Nanobody mutations at the surface of Candida auris uL30m

The surface this nanobody covers on uL30m, a protein of the large mitochondrial ribosomal subunit, is made of strands, neighbouring loops and part of a helix. It offers both hydrophobic and charged side chains. Every structure and binding effect described here comes from computation, and none from experiment.

Target: MSQNWFYRITQLRSTIGMPPVTRKNIAALGLKRRNQTVYQRVSAATAHRLRLVKELVRIDLLKENEIEEAKKQDKQKWPKGFAQVGKL

Starting nanobody: QVQLVESGGGLVQAGDSLRLSCAASGRTDGVKVMAWFRQAPGKEREFVAAIELKSGVIYYADSVRGRFTISKDNAKNTVNLRMNSLKSEDTAIYYCAAARSLILLLENPGSPEVYWGQGTQVTVSS

A model of the two together, with the target as the first chain:
Amino acid sequence: MSQNWFYRITQLRSTIGMPPVTRKNIAALGLKRRNQTVYQRVSAATAHRLRLVKELVRIDLLKENEIEEAKKQDKQKWPKGFAQVGKL
Amino acid sequence: QVQLVESGGGLVQAGDSLRLSCAASGRTDGVKVMAWFRQAPGKEREFVAAIELKSGVIYYADSVRGRFTISKDNAKNTVNLRMNSLKSEDTAIYYCAAARSLILLLENPGSPEVYWGQGTQVTVSS
């Protein structure tokens, strides 16, 4: 039974100062700004693209059934409101 | 044709760090990816981290991001997994794997072209 695997790709650094080919590959992944996260199906084509931009991204791997929880956690990266003040 | 030997497992307390190593030997010229998987009792084997040996591209499971670090030592054909901020949920047998591609390893782990180590036990007590 094969499972669909996905990359979870987060842009860690700006593309400012990078060669045009690097900026093109970042854009082709669907990344527009630092700290943005996108999900892409695992494939050889995307793997090649990631090799070209590896210094600019963090790559996590997820099964398809883990994506909805991961997106939920992305939205909840901080405690609600100013609750982070109350936690410290 | 490829032998993988894990080391570094043990019993630690929550919050501790541990370093696993995997040494590859034999006919390693076709090995392009090395990875760590883990399996807790009664659970499915779970991907942990991988590294493409030539390109240096690194992948992590979402559950371990920010806590685990994979690295390679080219001089020794060795891949390491540094595990920081360990939790009881990290308790498992950790397996080293090697293959010609990450896609093969993820999608067909039972293939004879995927090599597995014997595993090393990591136990995290709270």

Numbering is sequential along each chain, with no antibody scheme, and all mutations are in the binder. Each trial is made from, and compared with, the best design so far, initially the starting nanobody.

Trial 1. What does L106I, in CDR3, do to predicted binding?

Result: It is greatly reduced. Binder L106 packs against target W5 and L61, whereas the isoleucine variant cannot be placed reliably on the target. Isoleucine is equally hydrophobic but branches nearer the backbone, so shape probably matters here.

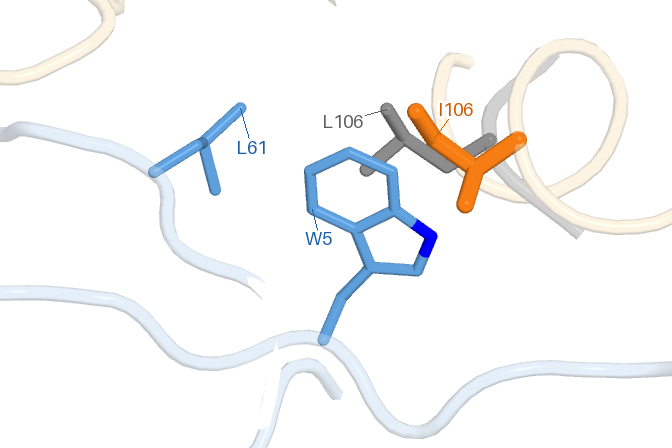
L106I laid onto the earlier design's pose near target W5 and L61, with the old side chain gray, the new one orange and target residues blue. Throughout, dashed lines are the polar contacts of just the one model drawn; the discussion ignores those that don't recur across predictions.

Trial 2. How does S55W/E107T, spanning CDR2 and CDR3, fare?

Result: It scores far below the start. Binder S55 rests against target R51, and E107 only grazes target Q3. With a bulky ring at one position and a charge removed at the other, no dependable pose emerges, and either mutation could be responsible.

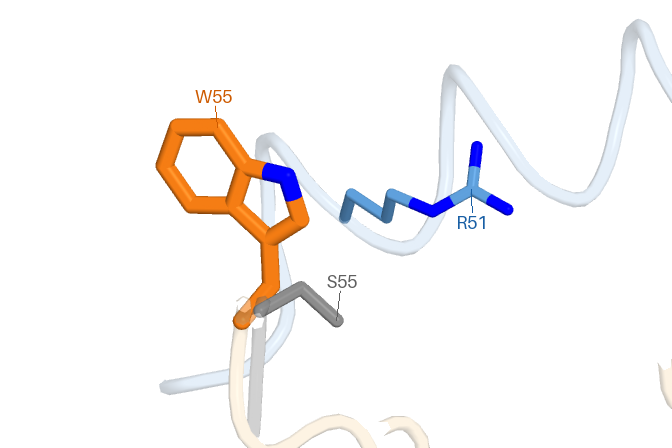
S55W laid onto the earlier design's pose, with target R51.

Trial 3. What happens with S55W/G56D/E107T?

Result: The modelled interaction again gets much weaker than at the start. Binder G56, in CDR2, lies at the fringe of target K54. An aspartate there could in principle attract the lysine, but adding it to the previous pair leaves the pose uncertain.

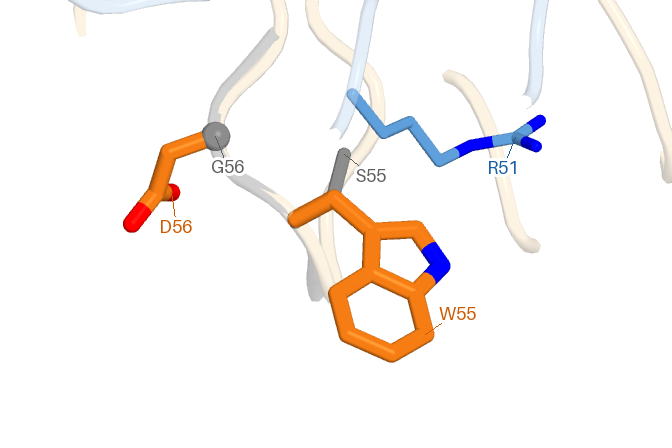
S55W and G56D laid onto the earlier design's pose, with target R51.

Trial 4. What is the effect of I103F/L106A in CDR3?

Result: Predicted binding is sharply reduced. Binder I103 sits against target V42, S43 and A44, while L106 covers target W5 and L61. Enlarging one and shrinking the other gives no convincing complex, so the extra bulk apparently does not replace what is removed.

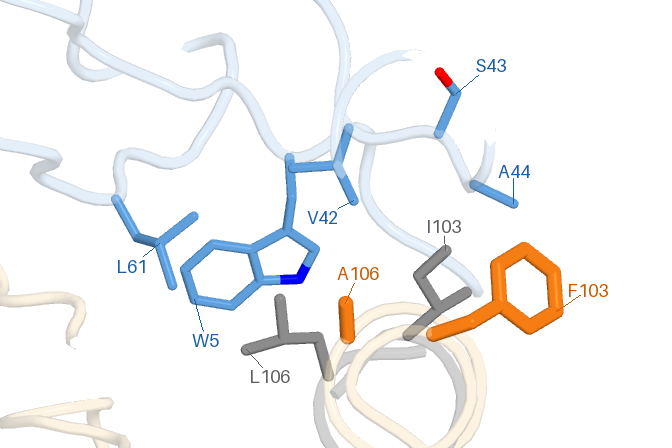
L106A and I103F laid onto the earlier design's pose, with target W5, V42, S43, A44 and L61.

Trial 5. Where does the CDR3 combination L102P/I103Y/L106W score?

Result: Far below the start. Binder L102 packs on target L61, so all three hydrophobic contact residues of this loop change together, and the variant has no reliable placement. Proline may distort the backbone, or the rings may crowd the surface.

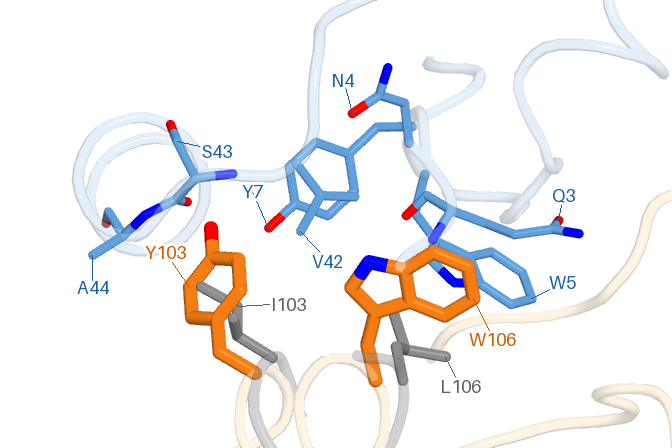
L106W and I103Y laid onto the earlier design's pose, with target Q3, N4, W5, Y7, V42, S43 and A44.

Trial 6. What does S55N do in CDR2?

Result: The modelled interaction gets weaker. Like serine, asparagine lies against target R51, and it adds a backbone hydrogen bond to target K54. However, binder framework residue R65 stops packing on target D60, a loss that may outweigh the new bond.

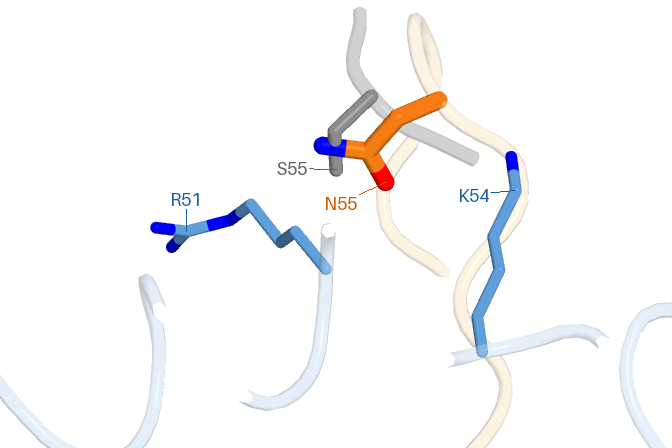
S55N with target R51 and K54.

Trial 7. How does L106A behave on its own?

Result: Predicted binding is heavily reduced, and no trustworthy pose remains. A methyl group probably cannot reach across target W5 and L61 as leucine does. This mutation alone could account for trial 4, which therefore says little about I103F.

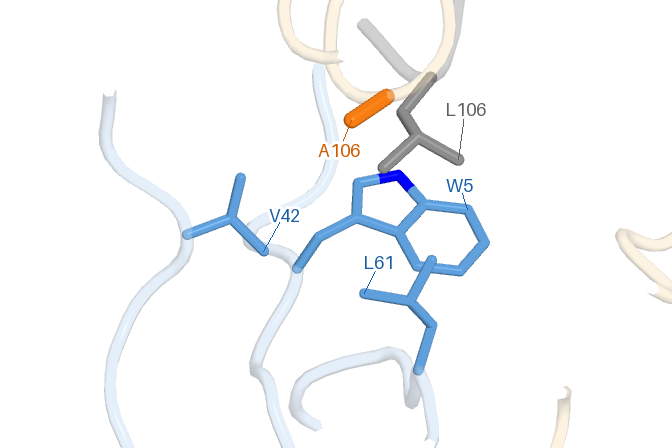
L106A laid onto the earlier design's pose, with target W5, V42 and L61.

Trial 8. What follows from G56T/L106F?

Result: The variant scores well below the start and cannot be positioned with confidence. Threonine restricts a flexible glycine near target K54, and phenylalanine presents a flat ring to target W5 and L61. Earlier trials make position 106 the likelier cause, though the two are not separated.

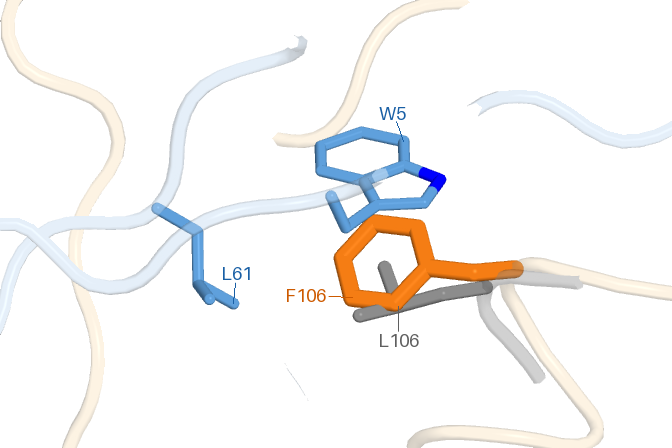
L106F laid onto the earlier design's pose, with target W5 and L61.

Trial 9. What does the CDR2 combination S55W/G56D/I58D do?

Result: Predicted binding is improved, and this becomes the best design so far. Binder W55 keeps the packing on target R51 and adds a backbone hydrogen bond to target K54. D56 and D58, like their predecessors, only brush target K54 and I59 respectively. Elsewhere, binder R65 gains packing on target R58, and binder I103 loses target A44.

Tryptophan can stack against arginine, and added negative charge may suit this basic region, but no single mutation can be credited. The hydrogen bond is unlikely to be enough, since S55N also made it. Trial 3 shared S55W/G56D, so adding I58D, keeping E107, or both must make the difference.

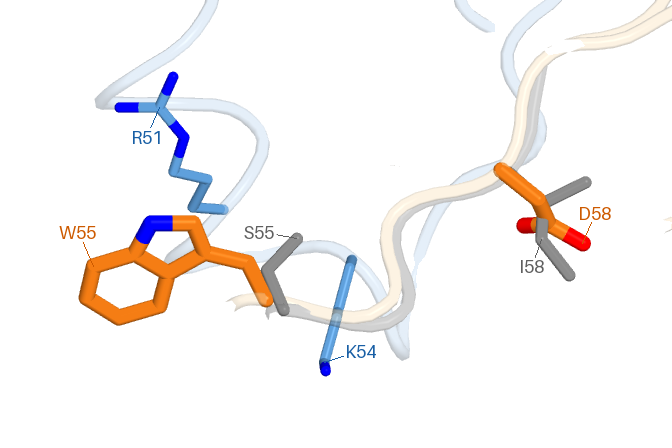
S55W and I58D with target R51 and K54.

Trial 10. How does V57I/Y59R/L102I compare?

Result: It scores far below the best design so far, with no settled pose. In CDR2, binder V57 packs on target R51 and K54, and binder Y59 on target Y7, I59 and L61. Arginine brings a charge to that largely hydrophobic patch, a plausible cause, although the two isoleucines also alter packing residues.

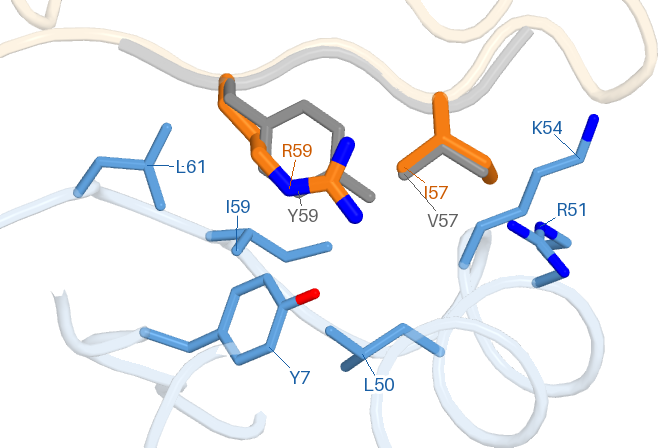
Y59R and V57I laid onto the earlier design's pose, with target Y7, L50, R51, K54, I59 and L61.

Trial 11. What about Y59R/L106V?

Result: The modelled interaction becomes much weaker. In the best design so far, binder L106 makes a backbone hydrogen bond to target W5 as well as packing on W5 and L61. Shortening it while removing the ring of binder Y59 alters two contacts with target L61 at once, which may explain why no clear pose survives.

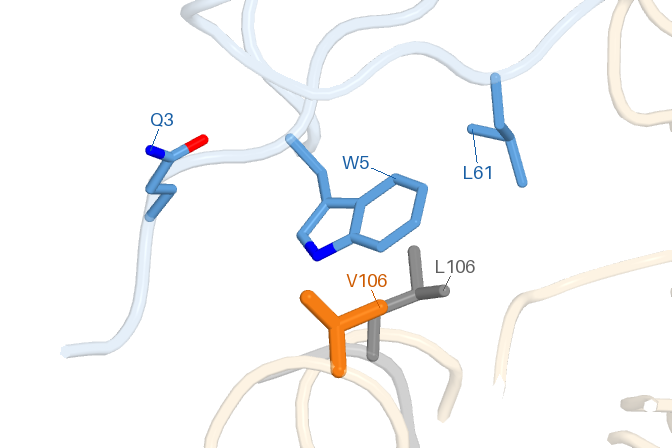
L106V laid onto the earlier design's pose, with target Q3, W5 and L61.

Trial 12. What is the effect of D29S/S101D, in CDR1 and CDR3?

Result: The pair scores above the best design so far and is carried forward. Neither position touches the target consistently, before or after, so the contacts do not explain the gain. Moving a negative charge between loops might act indirectly.

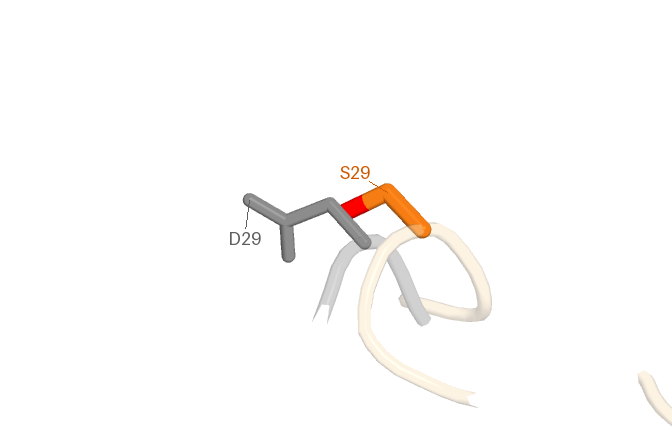
D29S, with no target residue close enough to be drawn.

Trial 13. How does D56N/Y59G/I103L fare?

Result: Predicted binding is greatly reduced. Binder N56 stays at the edge of target K54. Where binder Y59 packed on target Y7, I59 and L61, glycine merely skims the last two. Binder L103 keeps target V42 but loses S43, and L106 loses target L61, although L102 gains target Y7. Removing the tyrosine ring looks the most damaging change, but it is not tested alone.

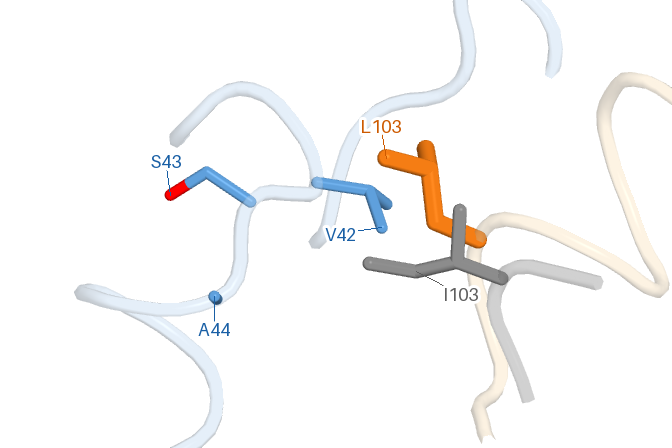
I103L with target V42, S43 and A44.

Trial 14. What does L106Q do?

Result: It scores far below the best design so far, and its placement is uncertain. Glutamine is roughly leucine's size, but its polar amide is probably a poor partner for target W5 and L61. Together with L106I and L106A, this suggests that the site needs hydrophobicity, reach and the right branching.

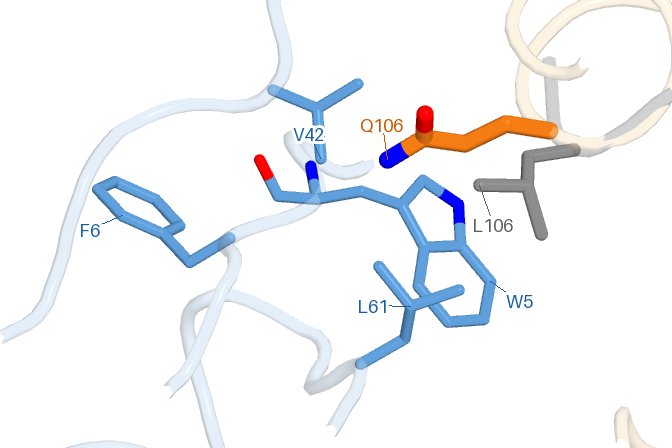
L106Q laid onto the earlier design's pose, with target W5, F6, V42 and L61.

Trial 15. What happens with W55S/D58T/E107F?

Result: The modelled interaction gets far weaker, leaving no credible pose. The variant gives up the tryptophan against target R51 and two acidic residues, binder D58 near target I59 and E107, which now grazes target W5. Every variant that removes the charge at 107 has done badly, but always alongside other mutations.

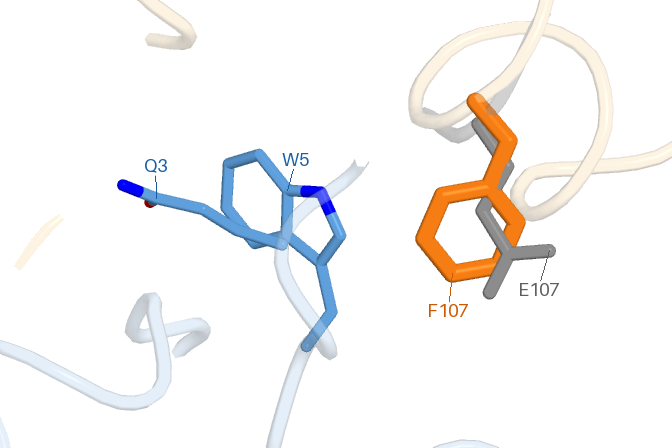
E107F laid onto the earlier design's pose, with target Q3 and W5.

Trial 16. What does E52K, in CDR2, do?

Result: Predicted binding is drastically reduced. Binder E52 forms a salt bridge with target R51, and the lysine variant has no dependable pose. Reversing the charge most likely turns that attraction into repulsion.

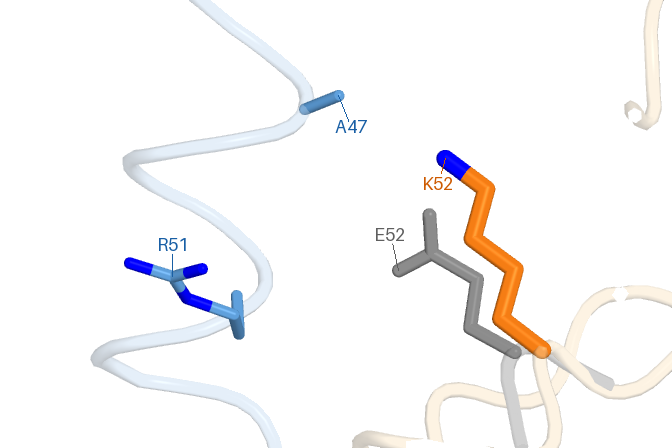
E52K laid onto the earlier design's pose, with target A47 and R51.

Trial 17. What does E107D, in CDR3, do?

Result: The modelled interaction gets stronger, and the mutation is kept. Glutamate hardly reaches target W5, whereas aspartate packs on target S2 and hydrogen bonds to both S2 and the backbone of target Q3. The shorter side chain seems to put the same charge where the target's N-terminus can engage it. The gain comes despite binder R65 now lying near the like charges of target R8 and K77.

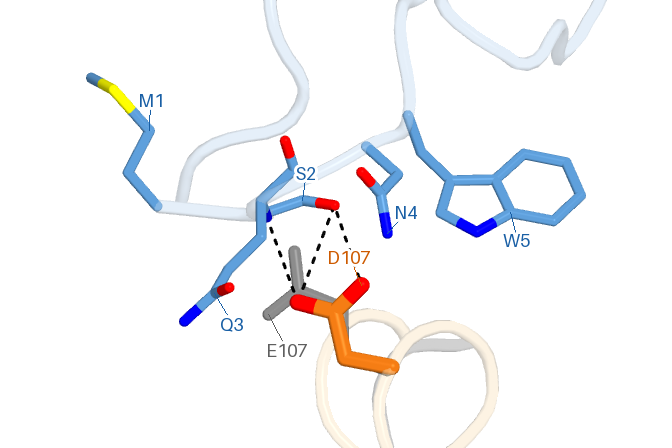
E107D with target M1, S2, Q3, N4 and W5.

The best design overall carries D29S/S55W/G56D/I58D/S101D/E107D, from trials 9, 12 and 17. It scores far above the start, and its interface is predicted with confidence.

Final nanobody: QVQLVESGGGLVQAGDSLRLSCAASGRTSGVKVMAWFRQAPGKEREFVAAIELKWDVDYYADSVRGRFTISKDNAKNTVNLRMNSLKSEDTAIYYCAAARDLILLLDNPGSPEVYWGQGTQVTVSS

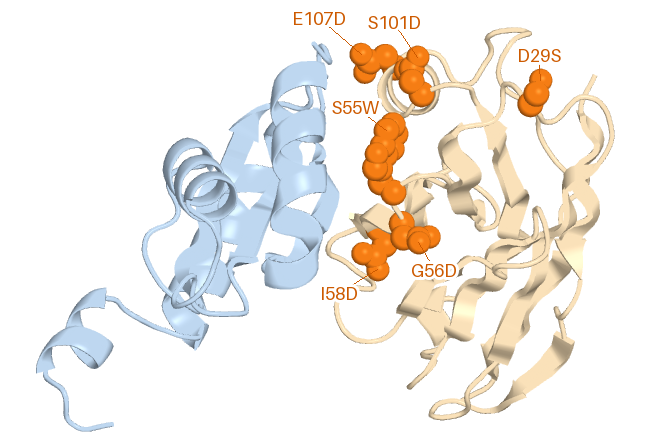
The whole final complex, with the target pale blue, the binder pale orange and side chains that differ from the start as orange spheres.

The predictions favor a closely fitted hydrophobic centre. Binder F47 and L106 cover target W5 and L61, L102 also meets L61, the ring of Y59 lies on target Y7, I59 and L61, and I103 rests on target V42 and S43. In the framework, binder Y60 makes backbone hydrogen bonds with target I59 and L61, while binder D62 and R65 form salt bridges with target R8 and D60 respectively.

Around that centre, the predictions favor glutamate at binder position 52 to pair with target R51, valine at 57 against target R51 and K54, and a short acidic side chain at 107 for target S2 and Q3. Tryptophan at 55 with aspartates at 56 and 58 is supported only as a group, as is D29S/S101D. They argue against replacing L106, even with isoleucine, and against a positive charge at 52. Less firmly, because other mutations came along, they also discourage removing the ring at 59 or the negative charge at 107.